Reading a nanobody interface on xanthine phosphoribosyltransferase

A lysine near the end of a helix marks this site on xanthine phosphoribosyltransferase from the Terrabacteria group, with a second helix and a strand nearby. The binder is a nanobody. All structures and outcomes here are computed, with each effect judged by comparing predicted interfaces, so nothing is measured.

Target: MEKLRKKILEEGMALNKTVLKVDSFLNHGVDPKLMYEIGTYFKNYYKDKGITKVFTIESSGIAPAVMTAMQMDLQMVTLKKQTSKILKGEVYQTTVHSFTKGLDYELTLSKKYINENDNILIIDDFLANGEAALGAARLVEASGAKVGGIGIVIEKSFQPGRDMLVEKGYDVYSLARIKKLDKDLIEFVEE

Starting nanobody: QVKLEESGGGLVQAGGSLRLSCAASGSTDSIILMGWFRQAPGKEREFVADINIKTGRTYYADSVKGRFTIYRDNYKNTVYLQMNSLKPEDTAVYYCNAWVLGSPFAYWGQGTQVTVSS

Modelled complex:
């Protein structure tokens, strides 16, 4: 997606070898027209893959996911981050480690929003170490539903997350794939 | 905690068949997927097949579709890989793998060697 790459180069802040800040258009400020176009790319890729619902993780994934779900005419479901385990059988729940915060959280899905006939598109803003996306995939598989795809706005292809998901046979579609970061340096994977 | 134990590897001629088994023990009630990966000498580990324990839904790598069949034993927490029409390219160490709902980590077996002679 060429417009997204231009936006990352113009407004993104590469701080070091691992950190890219996109606060102006994705994570704090949100560019609604860009989010709509992102949703169009995901719709066009997934439209014939039998997707029944769009899942995302609160909060930064919501903007690209809702634009995708709207254009696909599907329900979006937000996976919730909880600080403690829920002992009742009304949820699927899995532990996820946040590398940016150095803390664990319980990624939580109410059982009422999924069934084993579902085919789920997982949308997230970033793919780096893959813990959040793998956690979402675990929740979907635990329900017996299918992971129909994993749509990523920005992928750090130099980190292990993509390889871990592709290794399990998941269809990872990323709109901007970053080969390398350094202070004031952003290199994309050649297509 | 889950433990995985593979068996059924061995030496077979091209065109032959083998059946691999993977038995899970420990906290098996939370296993959601079980499957197989393989690693040939000098190559990266690659996915072969998996099965959703709840539904029986299977997924296969393109290189093994139509030749390999993964299936489960509902009562013994065991999955099988039936490997037919074996080729020398199928020579690898085959690893059992399991996803557990409450764990951020996959569980791995020790591996079993499959050797396909020409």
């Amino acid at each position: 997606m060429e417009k997204l790459r231009k936006k990352i180069l113009e407004e993104g802040m590469a701080l070091n070898k691992t950190v890219l800040k996109v606060d102006s258009f994705l994570n704090h400020g949100v560019d609604p027209k860009l989010m709509y176009e992102i949703g169009t790319y995901f719709k066009n890729y997934y439209k014939d893959k039998g997707i029944t619902k769009v899942f995302t993780i609160e909060s930064s994934g919501i903007a690209p996911a809702v634009m995708t779900a709207m254009q696909m005419d599907l329900q979006m479901v937000t996976l919730k981050k909880q600080t403690s385990k829920i002992l009742k059988g009304e949820v699927y729940q899995t532990t996820v480690h946040s590398f940016t915060k150095g803390l664990d959280y319980e990624l939580t899905l109410s059982k009422k929003y999924i069934n084993e006939n579902d085919n789920i598109l997982i949308i997230d803003d970033f793919l780096a170490n893959g813990e959040a996306a793998l956690g979402a995939a675990r929740l979907v598989e635990a329900s017996g539903a299918k992971v129909g795809g994993i749509g990523i706005v920005i992928e750090k292809s130099f980190q292990p997350g993509r390889d871990m998901l592709v290794e399990k046979g998941y269809d990872v579609y990323s709109l901007a794939r970053i080969k390398k970061l350094d202070k004031d340096l952003i290199e994309f994977v050649e297509e | 905690q889950v433990k995985l134990e593979e068996s059924g590897g061995g030496l077979v001629q091209a065109g032959g068949s083998l059946r691999l088994s993977c038995a899970a023990s420990g906290s098996t009630d939370s296993i959601i997927l079980m499957g197989w990966f393989r690693q040939a000498p000098g190559k990266e580990r690659e996915f072969v097949a998996d099965i959703n324990i709840k539904t029986g839904r299977t997924y296969y790598a393109d290189s093994v579709k139509g030749r390999f069949t993964i299936y489960r034993d509902n009562y013994k927490n065991t999955v099988y890989l039936q490997m037919n029409s074996l080729k020398p390219e199928d020579t690898a160490v085959y690893y059992c793998n399991a996803w557990v709902l409450g764990s951020p980590f996959a569980y791995w077996g020790q591996g079993t060697q499959v050797t396909v002679s020409s």

Numbering runs sequentially along each chain, without an antibody scheme. Every substitution is in the nanobody, and each step is compared with the parent, the best design so far.

1. What does W99Y do in CDR3? Trp99 rests against the target's Leu134, Ala137, Arg138, Lys168 and Tyr170. The variant is far inferior by the score, with no reliable pose. Tyrosine's smaller, more polar ring probably covers this patch less well.

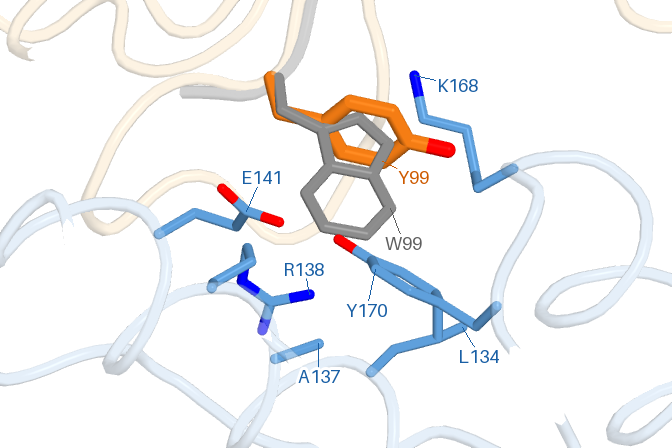
W99Y overlaid on the parent's pose near Leu134, Arg138 and Lys168, with the old side chain gray, the new one orange and target residues blue. Here and below, any dashes link polar atoms that lie close in one sampled model; a bond that most other predictions lack is treated as absent in the text.

2. How do L33E, K54R and W99F fare together? Leu33 in CDR1 touches the target's Glu141, Lys54 in CDR2 hydrogen-bonds to the target's Ser143 backbone, and Trp99 spans both helices. By the score, the trio is far inferior, and its placement is uncertain. Repulsion between glutamates and a smaller ring are both plausible causes.

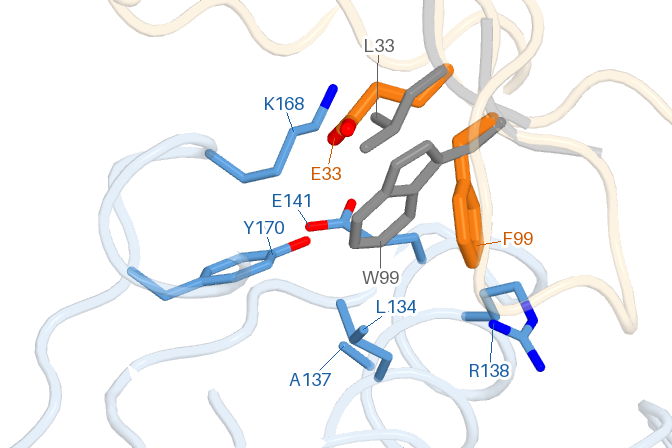
W99F and L33E on the parent's pose, near Leu134, Glu141 and Lys168.

3. What follows from G102D? Gly102 in CDR3 only grazes the target's Thr94 and Thr95. This variant is superior by the score and becomes the parent. Asp102 merely brushes the target's Lys85 and Thr95, but neighboring Leu101 gains packing on Thr94 and Arg138, while Ser103 loses its backbone hydrogen bond to Arg138. The benefit may come from a resettled loop.

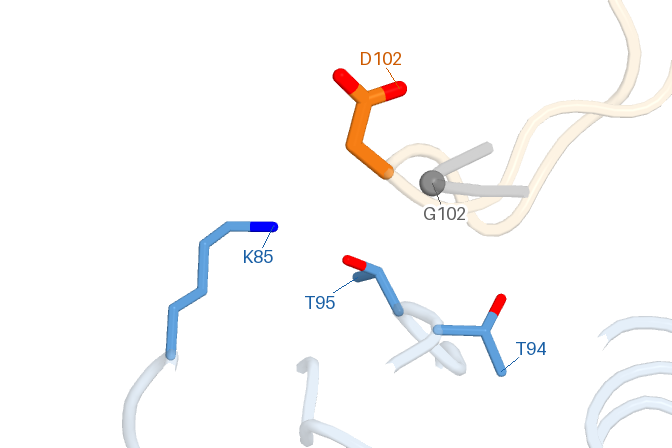
G102D beside Lys85, Thr94 and Thr95.

4. What happens with R57S, D102T and F105V? Arg57 in CDR2 forms a salt bridge with the target's Glu141 and a hydrogen bond to its Gly144 backbone. In CDR3, Asp102 makes little contact and Phe105 lies against the target's His97. The result is far inferior by the score, with no dependable pose. Shorter side chains at 57 and 105 may fail to reach their partners.

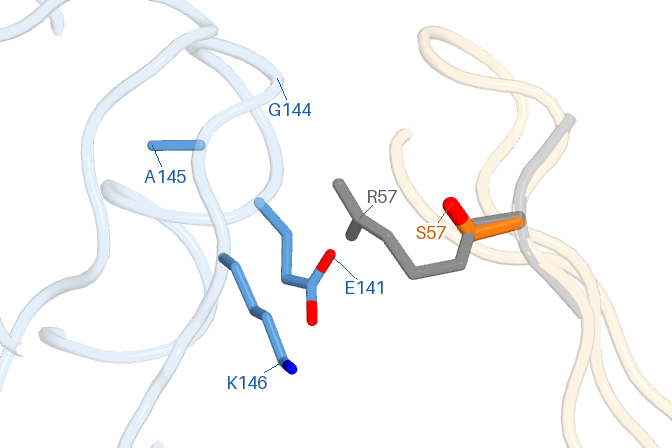
R57S on the parent's pose, near Glu141, Gly144 and Lys146.

5. Where do L33N, K54Y and P104F lead? Leu33 meets the target's Glu141, Lys54 bonds to its Ser143 backbone, and Pro104 in CDR3 sits on its strand at Thr95, Val96 and His97. The score rates this combination far inferior. No trustworthy pose emerges, and the contacts cannot single out a cause.

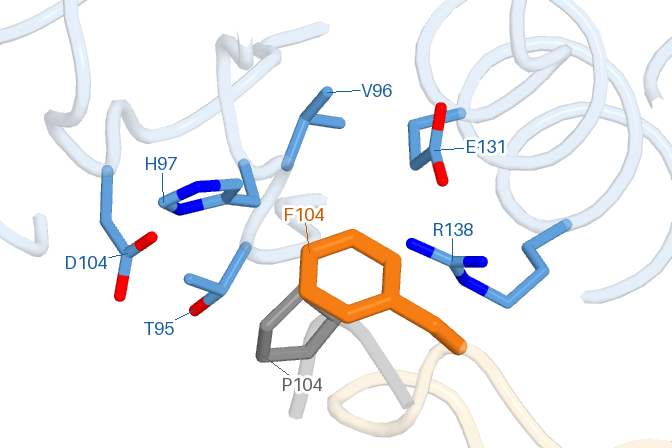
P104F near Thr95, Val96 and His97.

6. What comes of K54R, N97D and F105L? Lys54 engages the target's Ser143, Asn97 in CDR3 skims its Lys168, and Phe105 leans on its His97. Together they are far inferior by the score. Asp97 gains a salt bridge to Lys168, but Arg54 and Leu105 only brush the target's Ala142 and Met164, respectively, and the binder's Tyr59 leaves Gly169. The new charge pair apparently cannot offset the lost contacts.

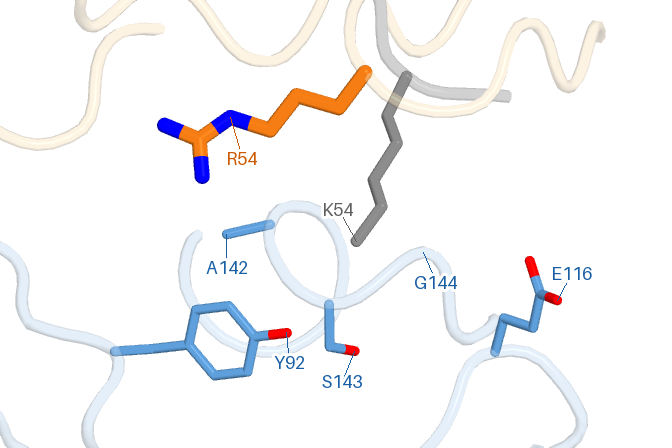
K54R near Ala142, Ser143 and Gly144.

7. How does the parent respond to N52P, S103N and P104T? Asn52 in CDR2 hydrogen-bonds to the side chain and backbone of the target's Glu141. Ser103 lightly touches the target's Thr95 and Arg138, and Pro104 lies along the strand. The variant is far inferior by the score and cannot be placed with confidence. Adding one proline and removing another could disturb both loops.

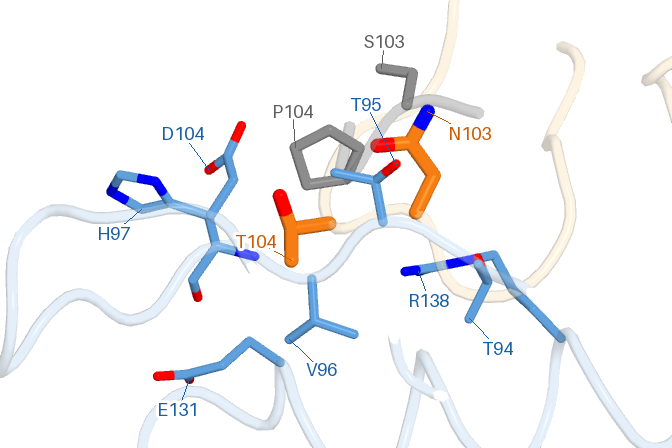
P104T and S103N on the parent's pose, near Thr95, His97 and Arg138.

8. What about D50E, L101F and S103T? Asp50 in CDR2 pairs with the target's Lys168. Leu101 makes backbone hydrogen bonds to the target's Thr94 and Thr95 and packs against Arg138 and Ala142, while Ser103 contributes little contact. This set scores as far inferior, without a credible pose. All three side chains grow, so crowding is possible.

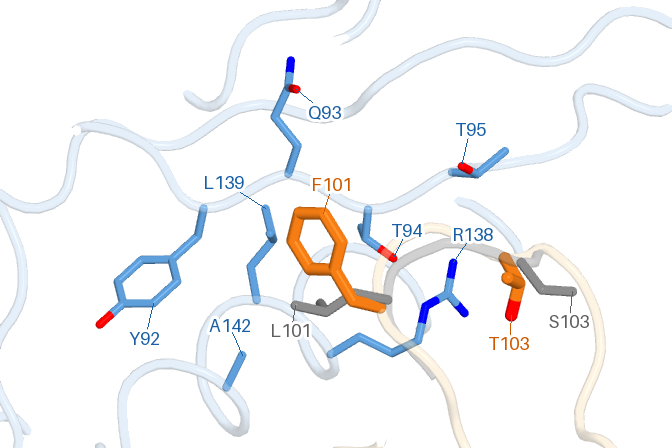
L101F and S103T on the parent's pose, near Thr94, Arg138 and Ala142.

9. What does L33Y do alone? Leu33 packs against the target's Glu141. By the score, the substitution is far inferior. Tyr33 reaches both Glu141 and Lys168, but the binder's Trp99 loses its packing on Leu134, Ala137 and Lys168. In this parent, the two rings seem to compete for space.

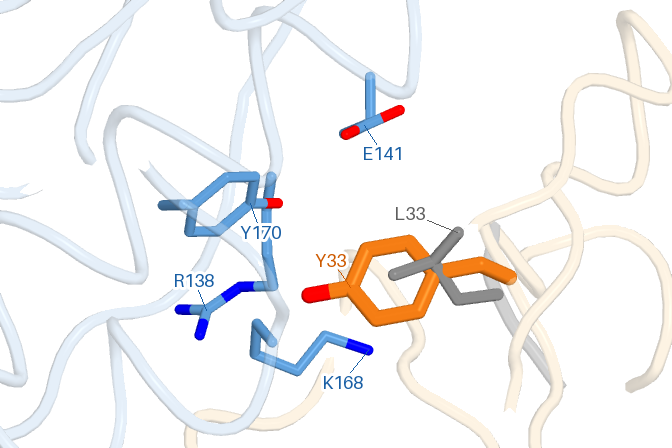
L33Y near Arg138, Glu141, Lys168 and Tyr170.

10. What is the effect of P104S? Pro104 covers the target's Thr95, Val96 and His97. Serine proves far inferior by the score and yields no reliable pose. Proline probably supplies both a nonpolar surface and a stiff backbone, and serine offers neither.

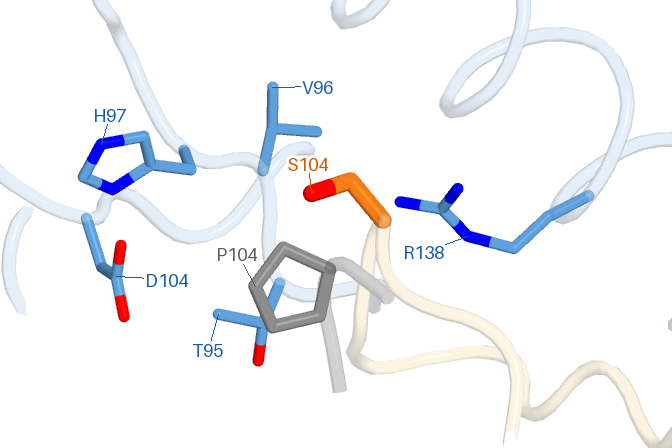
P104S on the parent's pose, near Thr95, Val96 and His97.

11. How do L33Y, N52I and Y59F act together? Leu33 touches the target's Glu141, Asn52 hydrogen-bonds to it, and Tyr59 in CDR2 rests on the target's Lys168 and Gly169. The combination is far superior by the score, and all three carry forward into the new parent. Tyr33 now packs against the target's Leu134, Glu141, Lys168 and Tyr170, and hydrogen-bonds to Tyr170. Ile52 lies on Glu141, Phe59 adds contact with Glu167, and Asp50 now packs on Lys168. Lys54 moves its hydrogen bond to the target's Ala142 backbone, and Arg57 loses its salt bridge. Since L33Y alone is inferior, the CDR2 substitutions may let the tyrosine settle differently, though no single substitution can be credited.

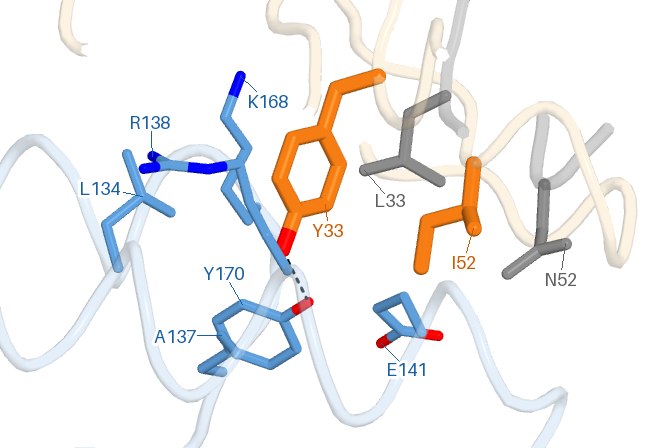
L33Y and N52I near Leu134, Glu141, Lys168 and Tyr170.

12. What does I32Y bring to CDR1? Ile32 fits against the target's Arg138, Glu141 and Ala142. The score puts the variant far below the parent, and its pose is uncertain. A long aromatic side chain may be too bulky this close to the helix.

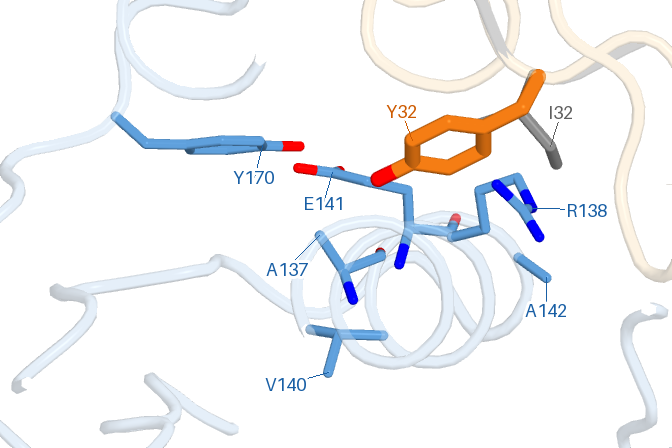
I32Y on the parent's pose, near Arg138, Glu141 and Ala142.

13. What changes with L101K? Leu101 links the target's strand, at Thr94 and Thr95, with its helix, at Arg138 and Ala142. Lysine is far inferior by the score. It loses those contacts and only grazes the target's Glu116, although the binder's Arg57 regains its salt bridge to Glu141. A positive charge is probably unwelcome in a nonpolar spot beside Arg138.

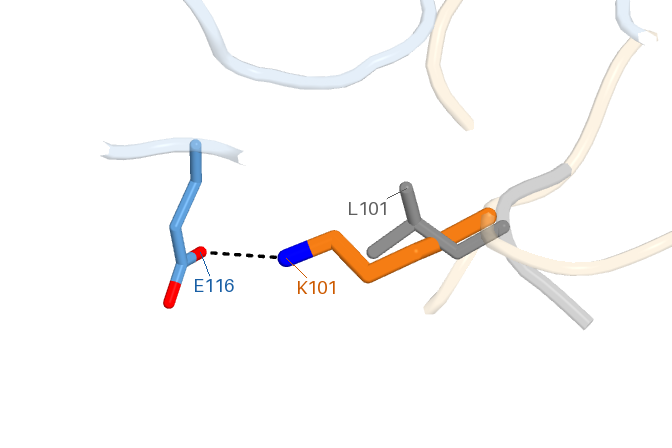
L101K near Glu116, with the parent overlaid on the variant's pose.

14. How do D102S, S103I and P104L play out in CDR3? Asp102 and Ser103 touch the target only lightly, whereas Pro104 sits on its strand. The rewritten loop is far inferior by the score, with no dependable placement. Losing proline may be enough, as step 10 suggests, but the other substitutions could contribute.

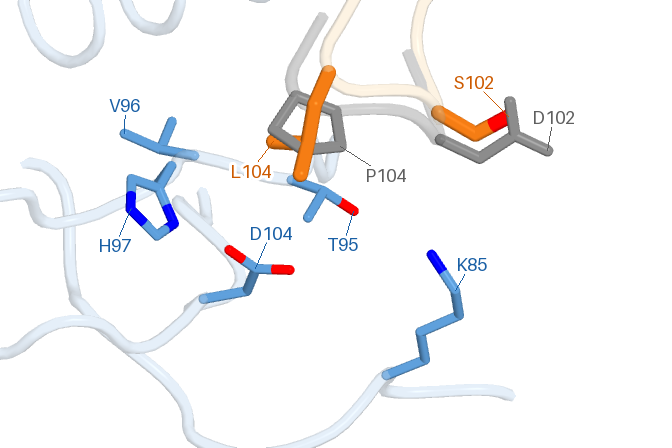
P104L and D102S near Lys85, Thr95 and His97.

15. What results from Y33K, D50H and L101M? Tyr33 contacts both target helices, Asp50 pairs with the target's Lys168, and Leu101 joins strand to helix. By the score this variant is far inferior, and no convincing pose appears. Removing a negative charge and adding a positive one near Lys168 is a likely, though unseparated, cause.

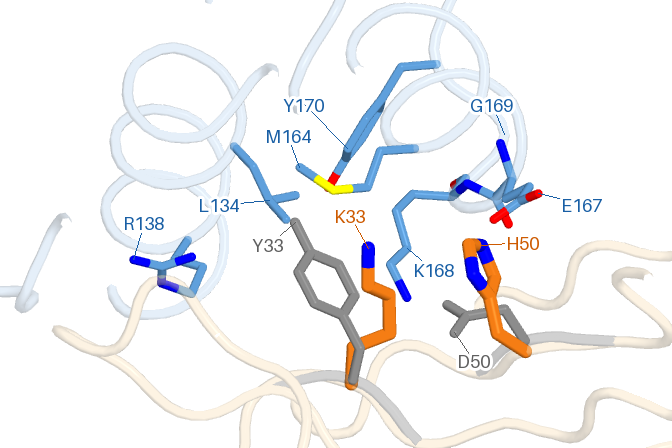
Y33K and D50H on the parent's pose, near Glu167, Lys168 and Tyr170.

The best design comes from step 11 and carries L33Y, N52I, Y59F and G102D. It is far superior to the start by the score, and its interface is predicted with confidence.

Final nanobody: QVKLEESGGGLVQAGGSLRLSCAASGSTDSIIYMGWFRQAPGKEREFVADIIIKTGRTFYADSVKGRFTIYRDNYKNTVYLQMNSLKPEDTAVYYCNAWVLDSPFAYWGQGTQVTVSS

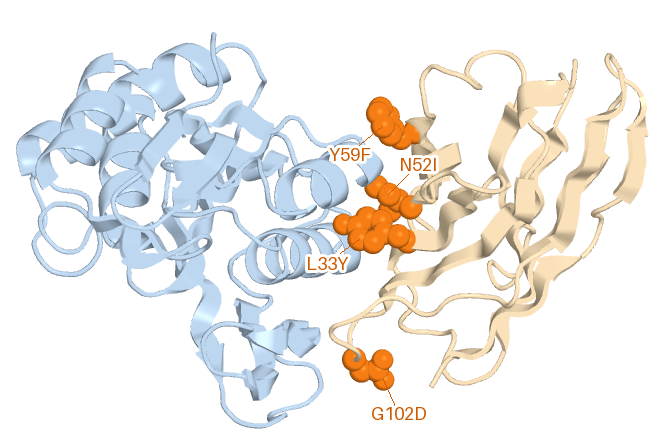
The final complex, with the target pale blue, the nanobody pale orange and side chains that differ from the start as orange spheres.

The predictions favor a binder that surrounds the target's Lys168 with an acid, Asp50, and aromatic rings, Tyr33 and Phe59. Tyrosine at 33 is favored only in the company of Ile52 and Phe59. The binder's framework residues Phe37 and Phe47 cover the target's Glu167, while Trp99 supplies a large ring against Leu134 and Met164.

Along the target's helix from Arg138 to Ala142, the models favor aliphatic side chains: Ile32, Ile52 and Leu101, with Lys54 bonding to the helix backbone. The target's strand takes Leu101's backbone hydrogen bonds and packing from Pro104 and Phe105. Aspartate at 102 is preferred to glycine despite little direct contact.

The predictions argue against tyrosine at 32 or 99, lysine at 101, replacing Pro104, and giving up existing packing for an extra salt bridge.